Scientist: The target is an ester cyclase from a Chloroflexota bacterium: MKKPIEDNLHLNVNVLDAYLYYALHSYPMASHEGDQHMRESTWETNKVLLLQLFEQAIHRGNLAIVDEIFSNDFLDHSTPGQPAGPQGVKDYFISIRTGFPDMRVAIDDIIAEGDRVVVRTTWHGTHQGTYEGVPPTGRQAARTLIQIFRIRDGRIVEEWNEGGGLLDSVQKDSR

The starting nanobody is: DVQLQASGGGSVQAGGSLRLSCVASQNLDDFFSMGWYRQVPGSQRERVALILQEVTIYAGSVEGRFTISRDNAKNSIYLQMNNLKPEDSAVYYCRAVGDEGYWGQGTQVTVSS

Numbering each chain sequentially, where do they meet?

Colleague: On a mostly helical surface. Target Glu68 takes a hydrogen bond from binder Ser33 and a salt bridge from binder Arg95, while the CDR2 loop covers target Thr45, Val48, Leu49 and Gln52. All structures and outcomes here are computed, with no experimental confirmation.

Scientist: Give a verdict on isoleucine in place of binder Leu52, alanine in place of Val55 and serine in place of Glu100: tighter, looser or the same?

Colleague: Tighter, by prediction. Ile52 keeps only target Gln52, Ala55 still meets target Thr45 and Val48, and position 100 has no steady contact either way. Binder Phe32, Ile57 and Glu63 gain packing against target Glu68, Leu49 and Met38, respectively, so the smaller Ala55 may let the surfaces settle together. This mutant becomes the incumbent.

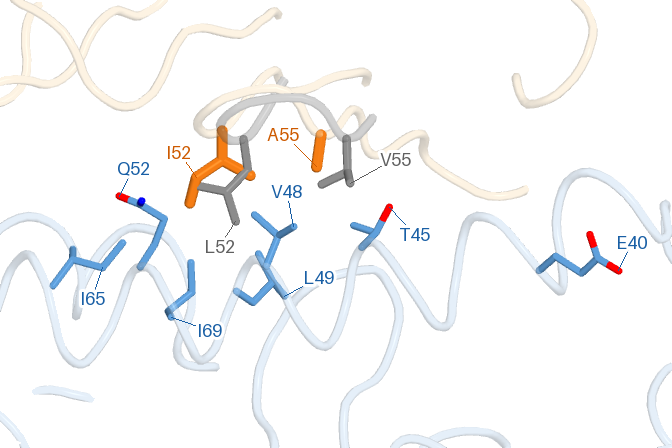
Isoleucine at 52 and alanine at 55 near target Val48 and Gln52, with old side chains gray, new ones orange and target residues blue. Here and below, any dashes link polar atoms that lie close in one sampled model; the text counts only contacts that most of the models share.

Scientist: Would arginine in place of Leu50, methionine in place of Gln53 and isoleucine in place of Val97 hurt the incumbent?

Colleague: Yes, they're predicted to hurt badly, leaving no reliable pose. Binder Gln53 rests on target Gln52, while Val97 and, marginally, Leu50 touch target Glu68. Larger side chains may crowd that glutamate.

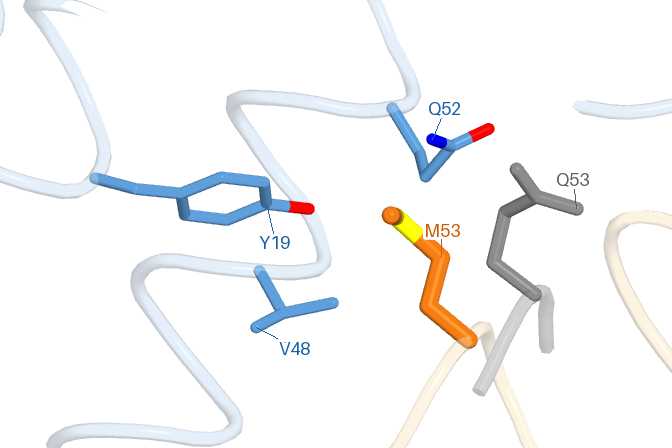
Methionine in place of Gln53, with target Tyr19, Val48 and Gln52.

Scientist: Would isoleucine in place of Ser33, with lysines in place of Ile57 and Gly98, help or hurt the binder?

Colleague: Hurt, severely, in the prediction. The placement becomes uncertain. Isoleucine cannot reproduce serine's hydrogen bond to target Glu68, and lysine brings charge where Ile57 covers target Thr45, Leu49 and Gly154. Gly98's backbone bond to target Asn62 may also suffer.

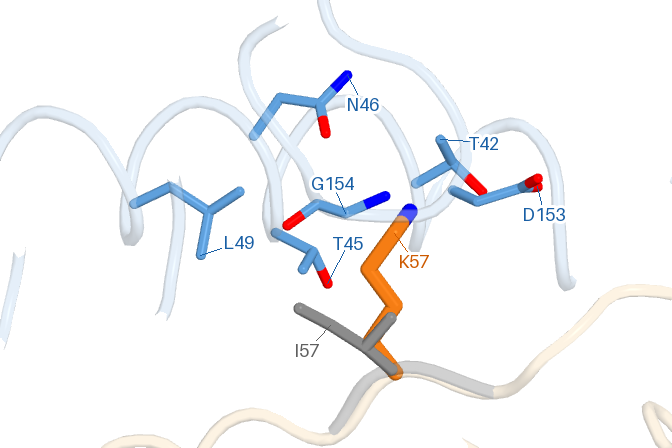
Lysine in place of Ile57, overlaid on the earlier pose near target Thr45, Leu49 and Gly154.

Scientist: Is a mutant with leucines in place of Ile52 and Gln53, and alanine in place of Gly101, likely to gain or lose affinity?

Colleague: It's expected to lose affinity. Leu52 trades target Gln52 for Val48 and Leu49, Leu53 only grazes that glutamine, and binder Glu63 leaves target Met38. Position 101 stays disengaged. Reduced packing on target Gln52 may be the cost.

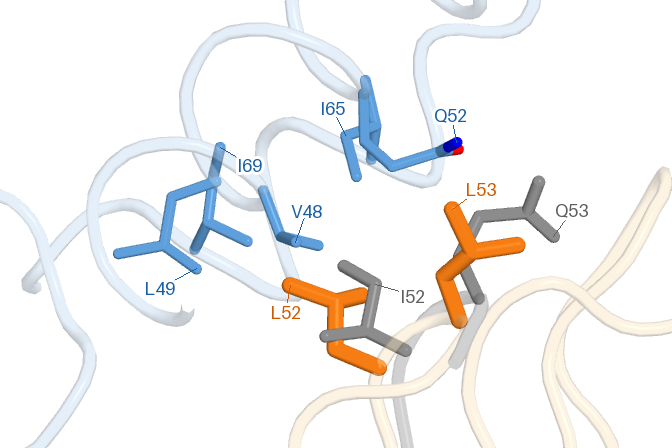
Leucines at 52 and 53, with target Val48, Leu49 and Gln52.

Scientist: Your verdict on lysine in place of binder Ser33, with glutamates in place of Ile52 and Asp99?

Colleague: Much looser, as modelled, with no dependable pose. Lysine could attract target Glu68 but may not fit where serine bonds to it. Glu52 puts charge where isoleucine lies against target Gln52, while Asp99 only brushes target Asn62.

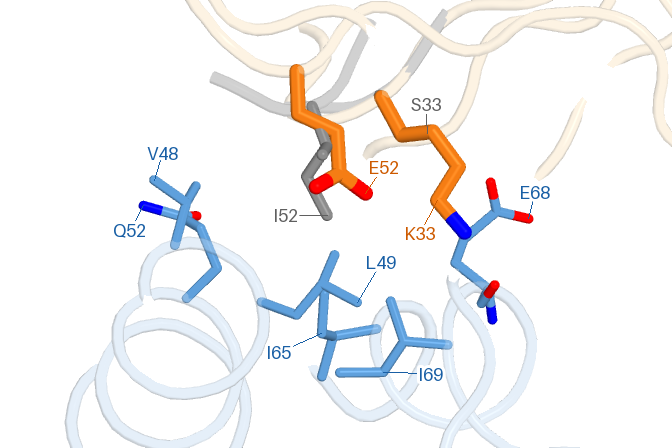
Glutamate at 52 and lysine at 33, overlaid on the earlier pose near target Gln52 and Glu68.

Scientist: Would leucine in place of Ile52, alanine in place of Val97 and glutamate in place of Ser100 hurt how the binder sticks?

Colleague: No, they're predicted to help. Leu52 adds target Val48 and Leu49 while keeping Gln52. Ala97 still meets target Glu68, and Glu100 skims target Ala64. Broader hydrophobic packing and less bulk beside Glu68 may outweigh two lost contacts, binder Ile57's with target Leu49 and binder Gly98's bond to target Asn62. This is the new incumbent.

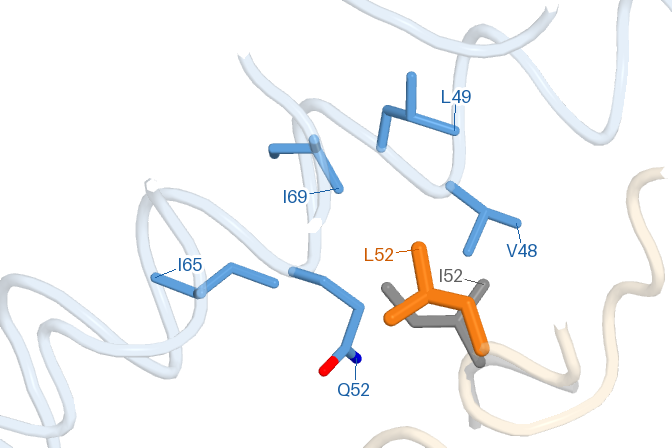
Leucine in place of Ile52, with target Val48, Leu49 and Gln52.

Scientist: Would proline in place of binder Ile57, leucine in place of Arg95 and tryptophan in place of Asp99 help or hurt?

Colleague: Hurt greatly, by prediction, and no clear pose emerges. Leucine cannot form the salt bridge to target Glu68, and proline may distort the backbone beside target Thr45 and Gly154. Asp99 has little contact to lose.

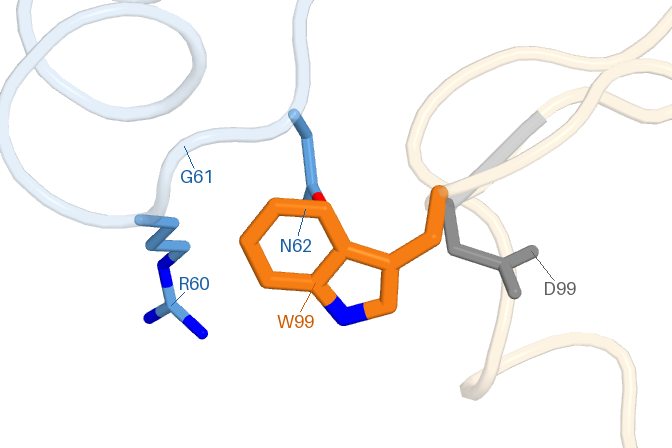
Tryptophan in place of Asp99, overlaid on the earlier pose near target Arg60, Gly61 and Asn62.

Scientist: Assess methionine in place of binder Leu52, proline in place of Gly98 and histidine in place of Asp99: affinity gained or lost?

Colleague: A large loss is expected. Met52 keeps leucine's partners and adds target Ile65, and Pro98 still grazes target Asn62 and Ala64. However, His99 leaves that pair, and binder Ser33 stops packing against target Glu68. With other CDR2 packing gained, the contacts explain the drop poorly.

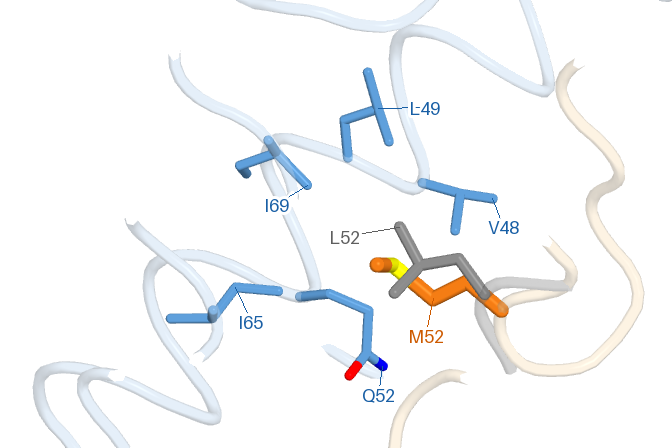
Methionine in place of Leu52, with target Val48, Leu49, Gln52 and Ile65.

Scientist: Lysine in place of binder Ser33, methionine in place of Ala55 and asparagine in place of Asp99: tighter, looser or the same?

Colleague: Far looser, as computed, with the pose unresolved. Long side chains replace small ones against target Glu68 and Val48, so crowding is plausible at either spot.

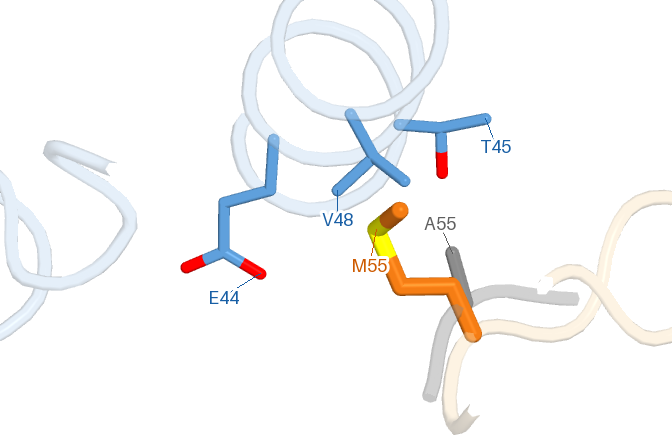
Methionine in place of Ala55, overlaid on the earlier pose near target Glu44, Thr45 and Val48.

Scientist: Would isoleucine in place of Phe32, arginine in place of Ser33 and serine in place of Gly98 hurt the binder?

Colleague: Yes, predicted binding suffers heavily, and no placement is convincing. Phe32's ring spans target Gln56, Ala64 and Ile65, which isoleucine may not manage. Arginine is probably too long for serine's place beside target Glu68, despite its complementary charge.

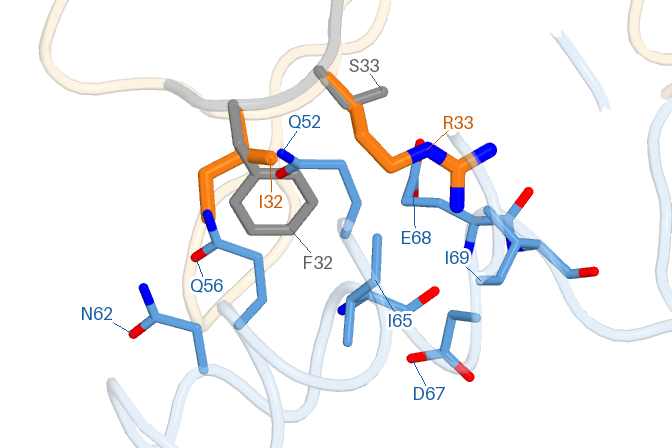
Isoleucine at 32 and arginine at 33, overlaid on the earlier pose near target Gln56, Ile65 and Glu68.

Scientist: Do leucine in place of binder Phe32, arginine in place of Ser33 and proline in place of Leu50 help or hurt?

Colleague: They hurt sharply in the model, which finds no trustworthy pose. The ring on target Ile65 and the hydroxyl on target Glu68 both go, and proline may disturb the strand entering CDR2.

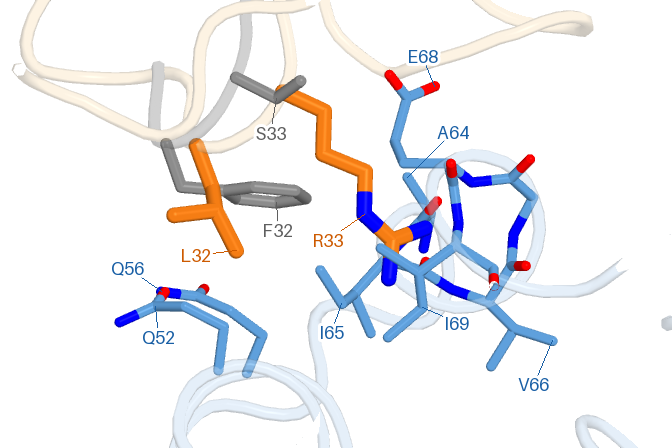
Leucine at 32 and arginine at 33, overlaid on the earlier pose near target Gln56, Ala64 and Glu68.

Scientist: Does affinity rise or fall with leucine in place of binder Phe32, tyrosine in place of Leu50 and proline in place of Asp99?

Colleague: Predicted affinity falls steeply. The pose is uncertain even with Ser33 intact. Leucine may cover target Gln56 and Ile65 poorly, tyrosine may crowd target Glu68, or proline may bend CDR3.

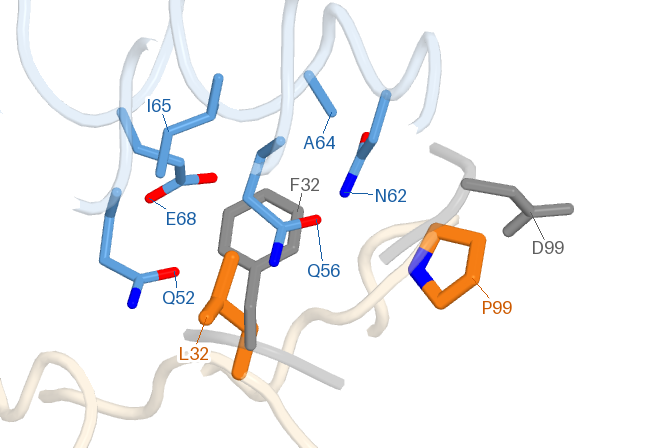
Leucine at 32 and proline at 99, with target Gln56, Asn62, Ala64 and Ile65.

Scientist: What's the verdict on glutamine in place of binder Ser33, alanine in place of Ile57 and valine in place of Ala97?

Colleague: Much looser, by prediction, and the binder shifts. Gln33 lacks the hydrogen bond to target Glu68, Ala57 loses target Thr45 and Gly154, and Val97 meets target Ala64 instead of Glu68. Binder Arg47 lets go of target Asp153 and Arg155. A new bond from binder Tyr37 to Glu68 apparently cannot compensate.

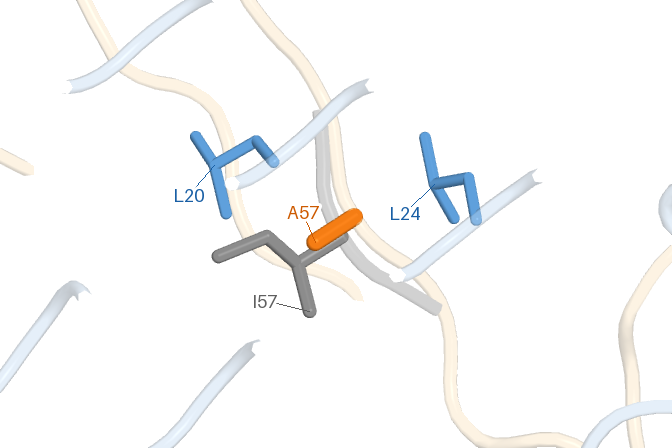
Alanine in place of Ile57, with the old binder overlaid on the new pose and target Leu20 and Leu24 drawn.

Scientist: Would tryptophan in place of binder Arg95, glycine in place of Ala97 and serine in place of Glu100 hurt?

Colleague: Yes, they're expected to hurt a great deal, leaving the placement in doubt. Target Glu68 is deprived of both its charged partner and alanine's methyl group, which probably matters more than Glu100's faint touch on target Ala64.

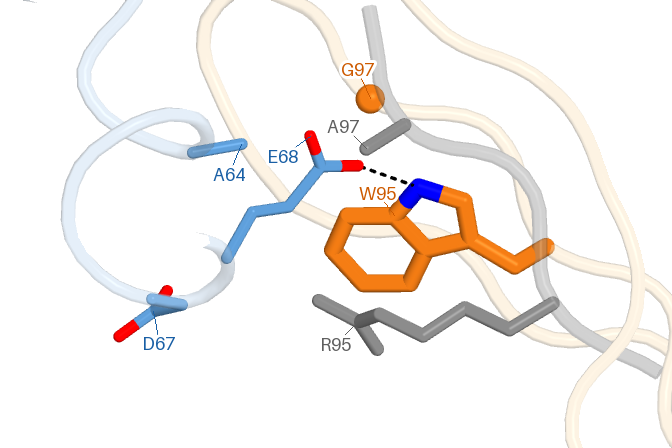
Tryptophan at 95 and glycine at 97, with target Ala64, Asp67 and Glu68.

Scientist: Help or hurt: aspartate in place of binder Leu50, phenylalanine in place of Leu52 and serine in place of Arg95?

Colleague: Hurt badly, as computed, with no credible pose. Serine removes the salt bridge while aspartate may repel target Glu68. Phenylalanine could also overfill leucine's space against target Val48 and Leu49.

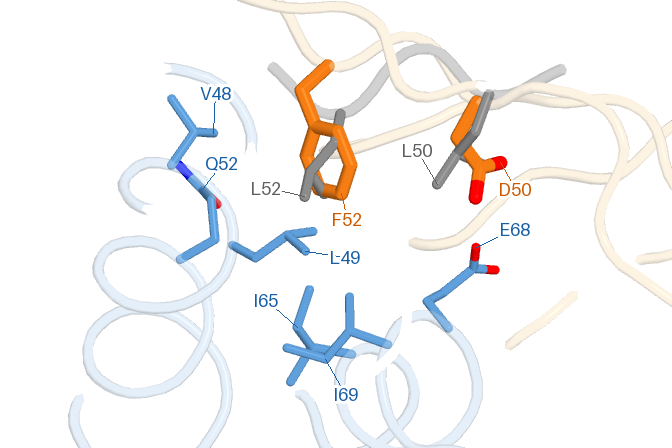
Phenylalanine at 52 and aspartate at 50, with target Val48, Leu49 and Glu68.

Scientist: Assess asparagine in place of binder Ser33, phenylalanine in place of Leu52 and serine in place of Gly98: gain or loss?

Colleague: A large predicted loss of affinity, without a settled pose. Asparagine can donate hydrogen bonds, but perhaps not at serine's distance from target Glu68. Bulk at 52 or lost flexibility at 98 could equally be responsible.

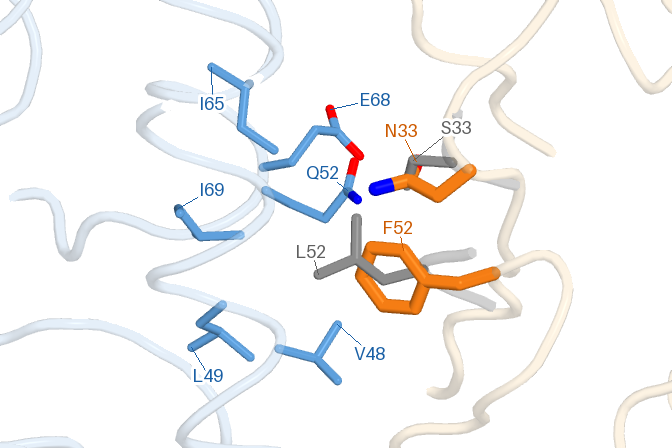
Phenylalanine at 52 and asparagine at 33, overlaid on the earlier pose near target Leu49, Gln52 and Glu68.

Scientist: Which design is best overall?

Colleague: The incumbent, predicted to bind far better than the start: DVQLQASGGGSVQAGGSLRLSCVASQNLDDFFSMGWYRQVPGSQRERVALILQEATIYAGSVEGRFTISRDNAKNSIYLQMNNLKPEDSAVYYCRAAGDEGYWGQGTQVTVSS

Positions 52 and 100 revert, leaving only alanines in place of Val55 and Val97. No mutant tests either alone.

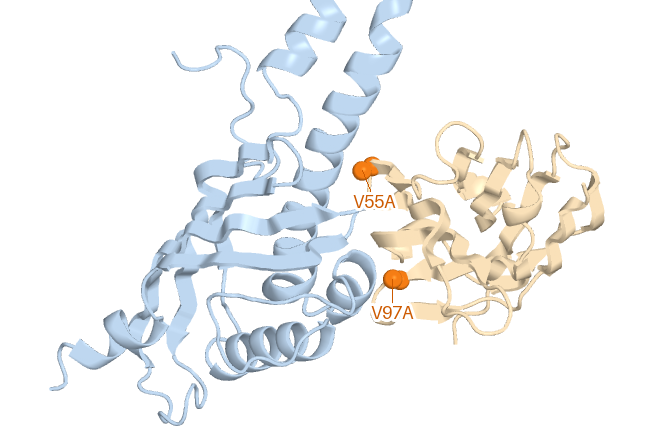
The final complex, target pale blue and binder pale orange, with Ala55 and Ala97 as orange spheres.

Scientist: So what does this target want from a binder?

Colleague: The predictions favor surrounding target Glu68 with a small hydroxyl at binder 33, arginine at 95 and a compact alanine at 97. They favor an aromatic Phe32 over target Gln56, Ala64 and Ile65, and nonpolar Leu52, Ala55 and Ile57 along the target's Thr45 to Gln52 helix, with binder Gln53 alongside. Framework Arg47 bonds to the target backbone at Glu68, Asp153 and Gly154, despite target Arg155's like charge nearby.

They disfavor enlarging Ser33, replacing Arg95, Phe32, Leu50 or Ile57, and introducing prolines around the interface. Because the substitutions come in groups, each preference remains an inference.